# A minibinder against a bacterial cytotoxin, swap by swap

An arginine on a short strand near the N-terminus marks this site on the target, a bacterial cytotoxin. Beside it, helices present a hydrophobic patch of phenylalanines and leucines. The binder is a helical protein of 93 residues. Every structure and outcome here is computed rather than measured, so any statement about binding is a prediction.

Target sequence: MRVARDPQFIREFTALPKTMQERATQKLALFLENPRHPSLRVKKMEGRGNVWEARITRDYRFTFEIIGDLCKLRRIGTHDILKRP

Starting binder: MSPIEILKEFLTELKKAVKNKSSEEELLALLKKYMNKLIYQFLTTEEPPSKSEKKEIRKLASEIVEVGKLAGSKIKAAATKLMSDYLAMVVYQ

Predicted structure:
């Protein structure tokens, strides 16, 4: 799986608390190993075509697009990002 | 740290662990440690690697897999998957 990052994702990741950066890193490692892992709770966003969400913690999410074999990382942050995923 | 510096450290530490006959559990933990370092570096950097950096990354990845083979089939498989996933993330754009 190829991975790209939107500039917004880069800024949002850097702004996370460092402990959350570590959790997000571990969740992305898990996603690459097994994107169907139950703890990730991956689901497709309704009405957004190929946009998906994954769970980092109870309060933190990241969103991505799937385009063929490319995963484009879009947003990361609290569940508020789901208003504009 | 650059991705090349991380991969060189990984290669060095893996060679030491294999030479010292580290357990399978210790070797798998080492692979996980360096996967996390590589992903963190990817997530915090804005610039993709250059062509020459990609070439060096592929070379180091191949060397890491070759060292993993010396530790047996489970470590070989884990190192191969780790490096394949990493190369797909940073080289095959």
């Amino acid at each position: 799986m190829r991975v790209a990052r939107d500039p917004q994702f880069i800024r949002e990741f850097t702004a996370l608390p460092k402990t959350m950066q570590e959790r997000a890193t571990q969740k992305l490692a898990l996603f690459l190993e097994n994107p169907r892992h139950p703890s990730l709770r991956v689901k497709k966003m309704e009405g957004r075509g190929n946009v998906w969400e994954a769970r980092i913690t109870r309060d933190y999410r990241f969103t991505f697009e799937i385009i063929g074999d490319l995963c484009k990382l879009r947003r990361i942050g609290t569940h508020d990002i789901l208003k504009r995923p | 740290m650059s991705p090349i510096e991380i991969l060189k450290e990984f290669l060095t530490e893996l060679k030491k662990a294999v030479k010292n006959k580290s357990s399978e559990e210790e070797l798998l933990a080492l692979l996980k440690k360096y996967m996390n370092k590589l992903i963190y570096q990817f997530l915090t950097t804005e610039e993709p690697p250059s062509k020459s950096e990609k070439k060096e990354i592929r070379k180091l990845a191949s060397e890491i897999v070759e060292v993993g083979k010396l530790a047996g089939s489970k470590i070989k498989a884990a190192a191969t998957k780790l490096m394949s996933d990493y190369l797909a993330m940073v080289v095959y754009q």

The binder's helix 2 sets I39, Y40 and L43 against the target's helices, while its F42 lies on V3 and R5, that arginine, in the target's strand. Helix 4 and the binder's tail reach target R2, V3 and E33. All swaps are in the binder, and each variant is compared with the parent sequence, the best design up to that point.

## Y40H and M89R

With Y40H and M89R, the variant scores level with the parent sequence, which stays. Histidine, like tyrosine a polar ring, keeps the contact with target F13 and the hydrogen bond to Q21. On helix 4, R89 trades methionine's packing against target V3 for backbone bonding there and a hold on target L32. Losses elsewhere, including binder L43's backbone bond to target R5, may offset these gains.

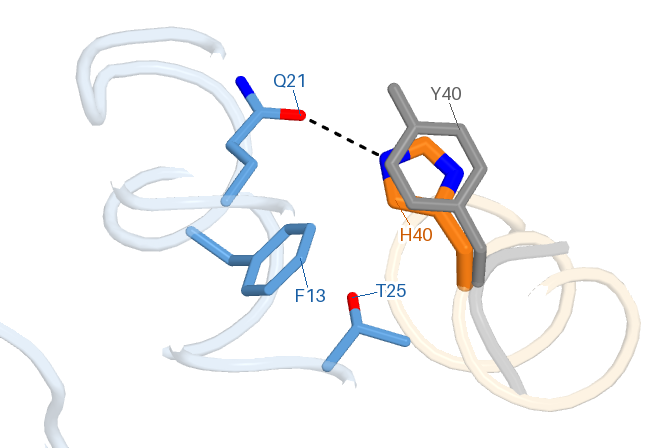
Y40H near target F13, Q21 and T25, with the old side chain gray, the new one orange and target residues blue. These views use one predicted model apiece and draw its polar contacts as dashes; the text counts only contacts that most of the models share.

## N36H, Y40S and F42M

N36H, Y40S and F42M together score far below the parent sequence. H36 meets target T25 and Q26 more fully than asparagine does, but the small S40 reaches neither F13 nor Q21. M42 keeps the backbone bond to target R5 without the ring's packing against V3 and R5. Removing two aromatic surfaces probably costs more than the histidine adds.

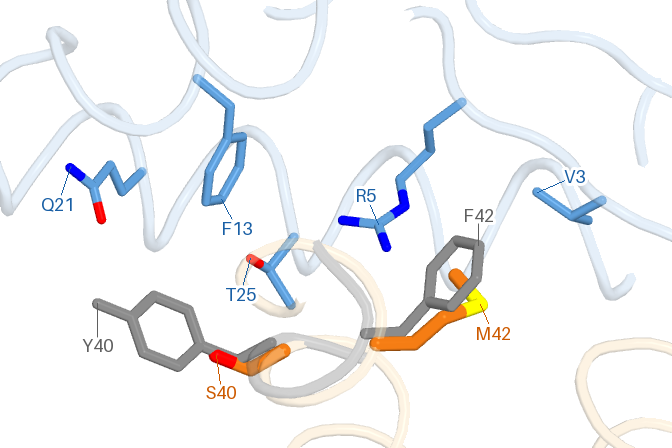
F42M and Y40S beside target V3, R5, F13 and Q21.

## L43H and T44W

Pairing L43H with T44W drops the score far below the parent's, and no reliable bound arrangement emerges. Binder L43 normally nestles among target F9, F13, T25 and L28, with T44 next to F13. A polar ring in that greasy pocket or a bulky neighbor could each disrupt the fit.

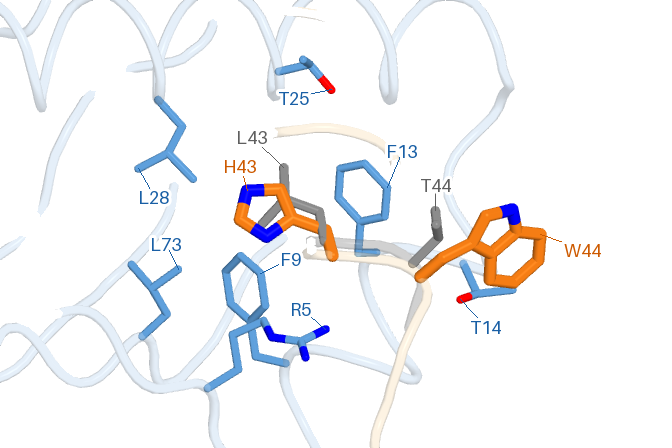
L43H and T44W laid onto the parent's pose, near target F9, F13, T25 and L28.

## I39E and Y92F

The variant carrying I39E and Y92F also scores far below the parent sequence. Its placement is too uncertain to read contacts from. Binder I39 covers target T25, L28 and A29, where a carboxylate would shed water without an obvious partner. That seems a likelier cause than losing a hydroxyl from the tail residue beside target R2.

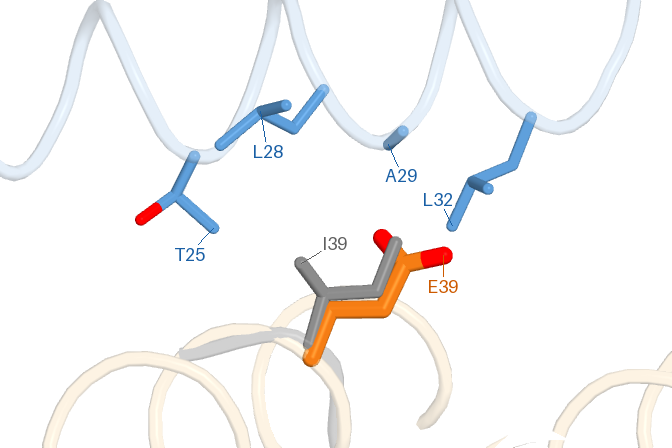
I39E facing target T25, L28, A29 and L32.

## I39T, Y40F and A88G

I39T, Y40F and A88G leave the score about even, and none is carried forward. Threonine, branched like isoleucine, preserves the contacts with target T25, L28 and A29. F40 gives up target F13 and the Q21 hydrogen bond, resting on T25 instead. G88 forms a backbone-to-backbone bond with target V3, which alanine only grazes, so gains and losses may cancel.

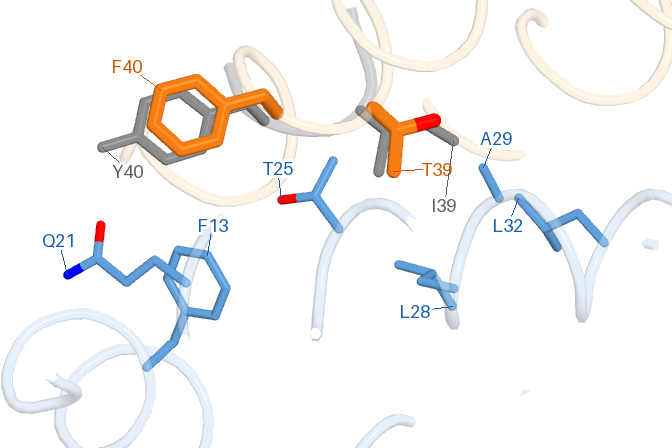
I39T and Y40F with target F13, Q21, T25, L28 and A29.

## Y40K, L43Q and D85E

Combining Y40K, L43Q and D85E puts the variant far below the parent sequence, with no dependable model of the complex. Glutamine would bring a polar amide into the hydrophobic pocket, and lysine removes the ring beside target F13. Binder D85 only brushes target L32, making the helix 2 swaps the stronger suspects.

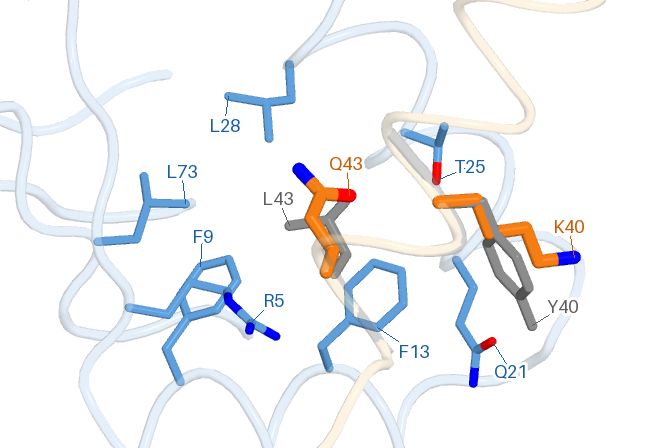
L43Q and Y40K laid onto the parent's pose, near target F9, F13, Q21 and L28.

## I39M and L43F

The score for I39M with L43F falls far below the parent's. F43 reaches further, to target L32 and L73, but loses T25 and the backbone bond to R5. M39 lets go of target L28. Both swaps are hydrophobic, so the trouble may be shape, with the larger ring shifting helix 2 out of position.

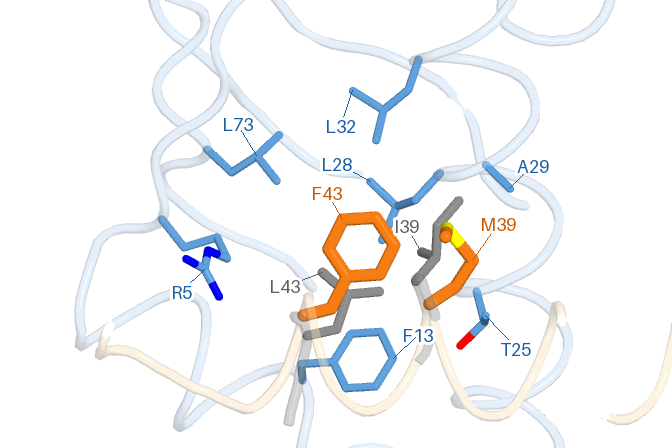
L43F and I39M among target R5, F13, T25, L28, L32 and L73.

## F42V, L43W and A88H

F42V, L43W and A88H score far below the parent sequence, and the binder finds no convincing position. Valine removes the ring over target V3 and R5, tryptophan may overfill leucine's pocket, and histidine adds bulk near the target's strand. Their effects cannot be separated.

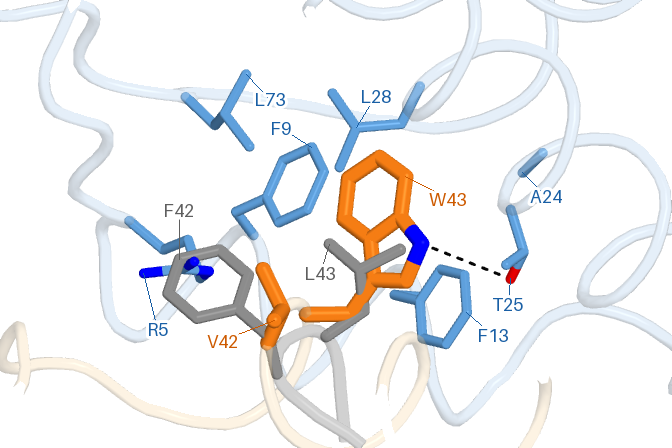
L43W and F42V near target R5, F9, F13 and L28.

## M35W, F42L and M89R

With M35W, F42L and M89R, the result lands far below the parent's score. W35 gains target A29, but L42 retains only the backbone bond to R5, and R89 leaves V3 for L32. Binder L43 also loses target T25 and its own bond to R5. Since M89R appears earlier in a level variant, suspicion falls on the missing ring or the added tryptophan.

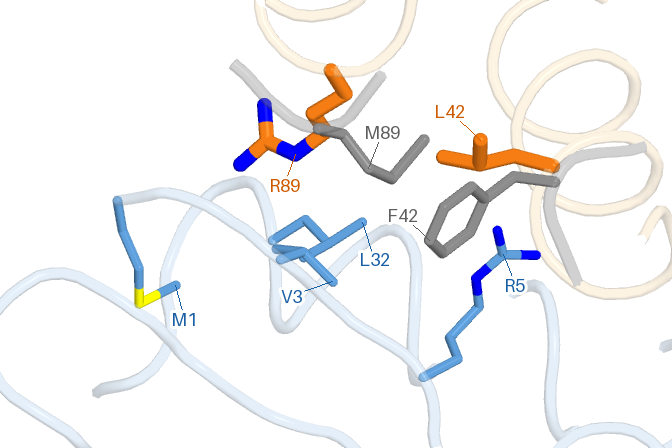
M89R and F42L around target V3, R5 and L32.

## Y40H and F42I

Y40H plus F42I scores far below the parent sequence. H40 touches target F13 and T25 but misses Q21. I42 still meets target R5 but not V3, and binder L43 and Q93 lose their hydrogen bonds to the strand. Y40H is tolerated alongside M89R, which points to F42I, perhaps because a branched side chain cannot cover the strand as a flat ring does.

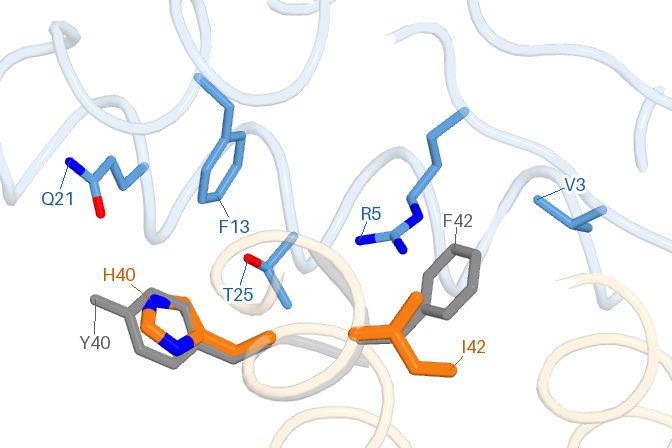
Y40H and F42I beside target V3, R5, F13 and Q21.

## F42Y and A88G

F42Y with A88G scores above the parent sequence and replaces it. Tyrosine keeps phenylalanine's packing against target V3 and R5 and its backbone bond, while adding a hydrogen bond to R5. G88 again pairs with the backbone of target V3, and binder K81, D85 and M89 now engage target L32. Removing alanine's methyl may let helix 4 settle closer, though neither swap is tested alone.

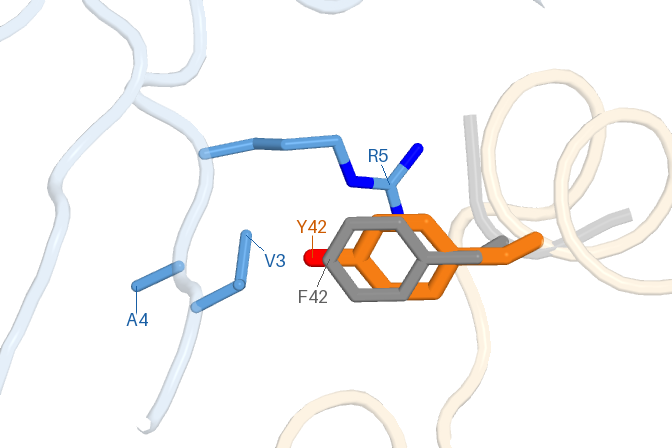
F42Y against target V3, A4 and R5.

## Y40L and T44V

Y40L and T44V roughly tie with the new parent sequence and are not kept. Leucine holds the contacts that tyrosine now makes with target F13 and T25, but cannot hydrogen-bond to Q21. V44 leans on target F13 more than threonine does. The Q21 bond appears dispensable, at least with this extra nonpolar contact.

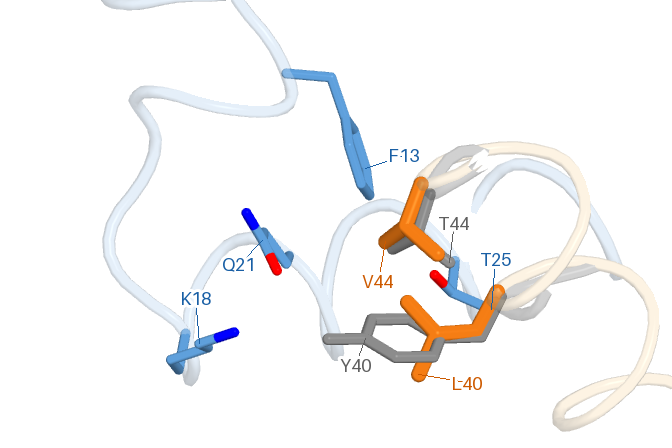
Y40L and T44V near target F13, Q21 and T25.

## E46Y and Q93E

Swapping in E46Y and Q93E scores below the parent sequence. In the loop after helix 2, Y46 keeps target I10 and adds a hydrogen bond to T14. At the tail, E93 loses glutamine's faint touch on target R2 and V3. These contacts do not explain the decline.

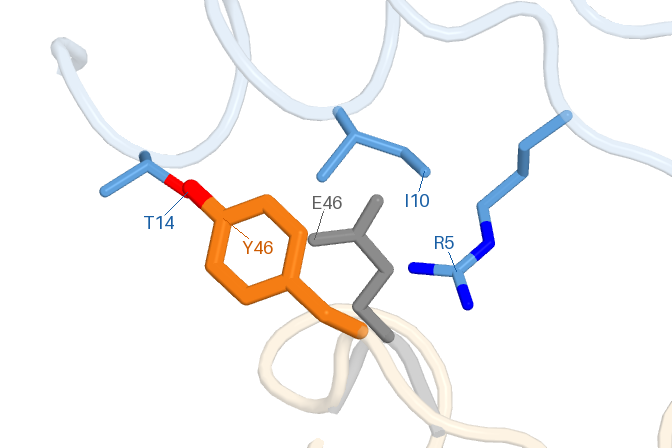
E46Y beside target R5, I10 and T14.

## N36Y, Y40I and K81P

The trio N36Y, Y40I and K81P comes in far below the parent's score. Y36 spreads over target T25, Q26 and A29, but I40 loses F13 and Q21. P81 abandons target L32 and E33, and binder L43 loses its backbone bond to target R5. Proline lacks the amide hydrogen a helix normally uses and may also distort helix 4.

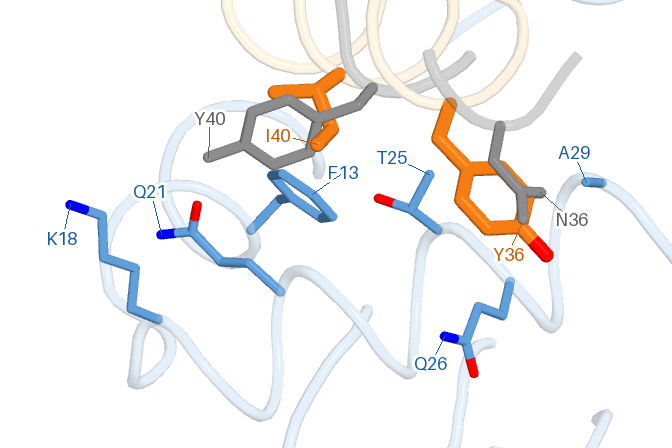
N36Y and Y40I facing target F13, Q21, T25, Q26 and A29.

## K81M and Y92W

K81M and Y92W make little difference to the score, so the parent sequence stands. M81 loses lysine's hydrogen bond to target L32 and most of its contact with E33. Where tyrosine now only skims target R2, W92 lies across R2, V3, A4 and L70 and bonds to V3's backbone. The gain at the tail may balance the loss on helix 4.

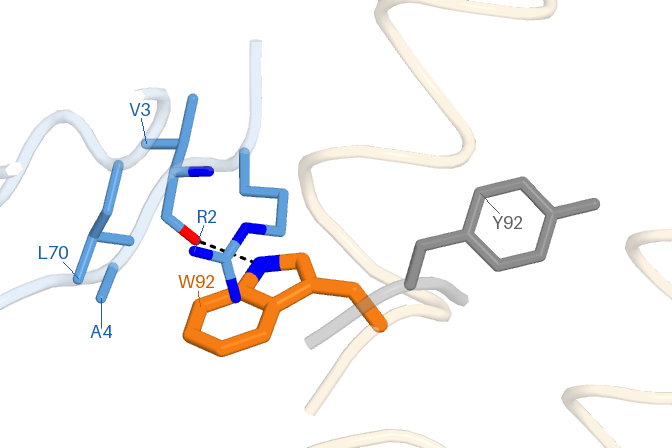
Y92W with target R2, V3, A4 and L70.

## T45Q, G88W and Q93I

A score below the parent's follows from T45Q, G88W and Q93I. Q45 keeps the backbone bond to target R5, and both W88 and I93 touch R2. However, position 88 no longer pairs with target V3, and binder Y42's added hydrogen bond moves from R5 to V3's backbone. Target I10 and L32 also lose contacts. Tryptophan plausibly holds helix 4 away from the strand.

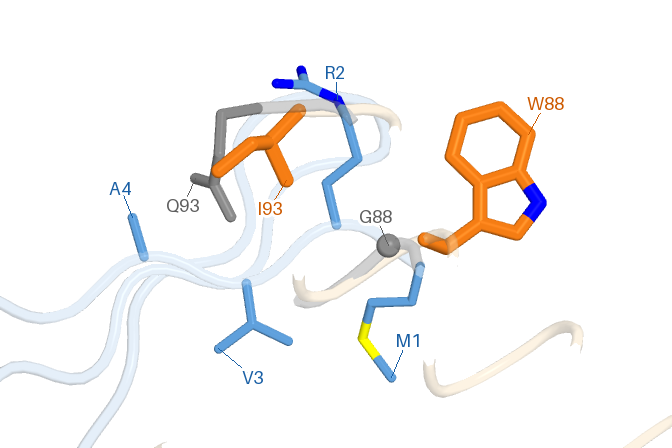
G88W and Q93I along target M1, R2, V3 and A4.

## I39T, D85T and Q93N

I39T, D85T and Q93N score above the parent sequence and are carried forward. T39 keeps target T25 and A29 but releases L28, while N93 stays as peripheral as glutamine. T85 adds target E33 to its L32 contact. Binder M35 gains target A29 and E33, and binder K81 shifts its hydrogen bond from L32's backbone to E33's. Removing a negative charge near target E33 is a plausible benefit, though D85T is not isolated.

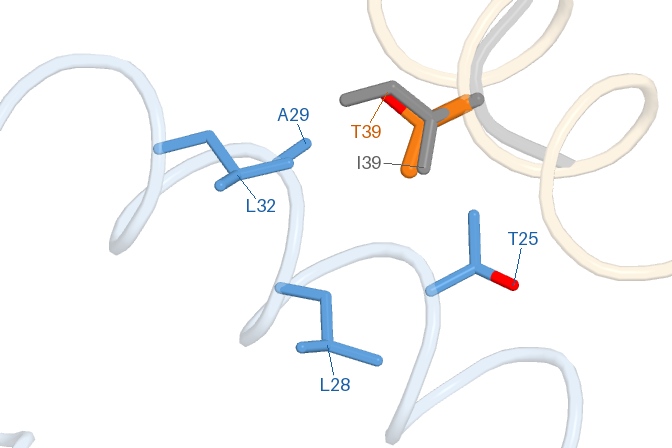
I39T facing target T25, L28, A29 and L32.

## What the target asks of a binder

The best design is this last variant, carrying I39T, F42Y, D85T, A88G and Q93N. It scores far above the starting binder, with a confidently predicted interface.

Final binder: MSPIEILKEFLTELKKAVKNKSSEEELLALLKKYMNKLTYQYLTTEEPPSKSEKKEIRKLASEIVEVGKLAGSKIKAAATKLMSTYLGMVVYN

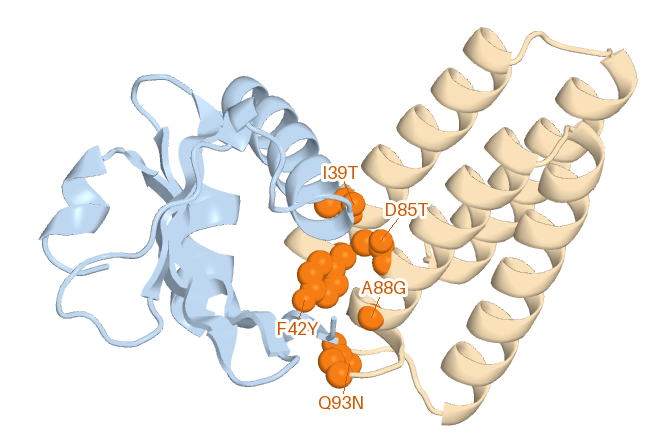
The final complex, with the target pale blue, the binder pale orange and side chains that differ from the start as orange spheres.

The predictions favor leucine at binder position 43, in the pocket of target F9, F13, T25 and L28, and an aromatic ring at 42 over target V3 and R5, with tyrosine in the best design. Binder positions 42, 43 and 45 should keep their backbone bonds to target R5. Every variant that replaces L43, or removes the ring at 42, scores far below its parent, although each carries other swaps too.

Around this core, the models prefer a compact, branched residue at 39, either isoleucine or threonine. Position 40 is more forgiving, with histidine, phenylalanine and leucine all tolerated in place of tyrosine. On helix 4, they favor glycine at 88 for backbone pairing with target V3, and uncharged threonine at 85, with K81 nearby, against target L32 and E33.

The predictions argue against polar or oversized residues at 43, negative charge at 39, bulk at 88 and proline at 81. Extra contacts at the rim, from positions 36, 46 or 92, bring no net predicted gain in the combinations tried.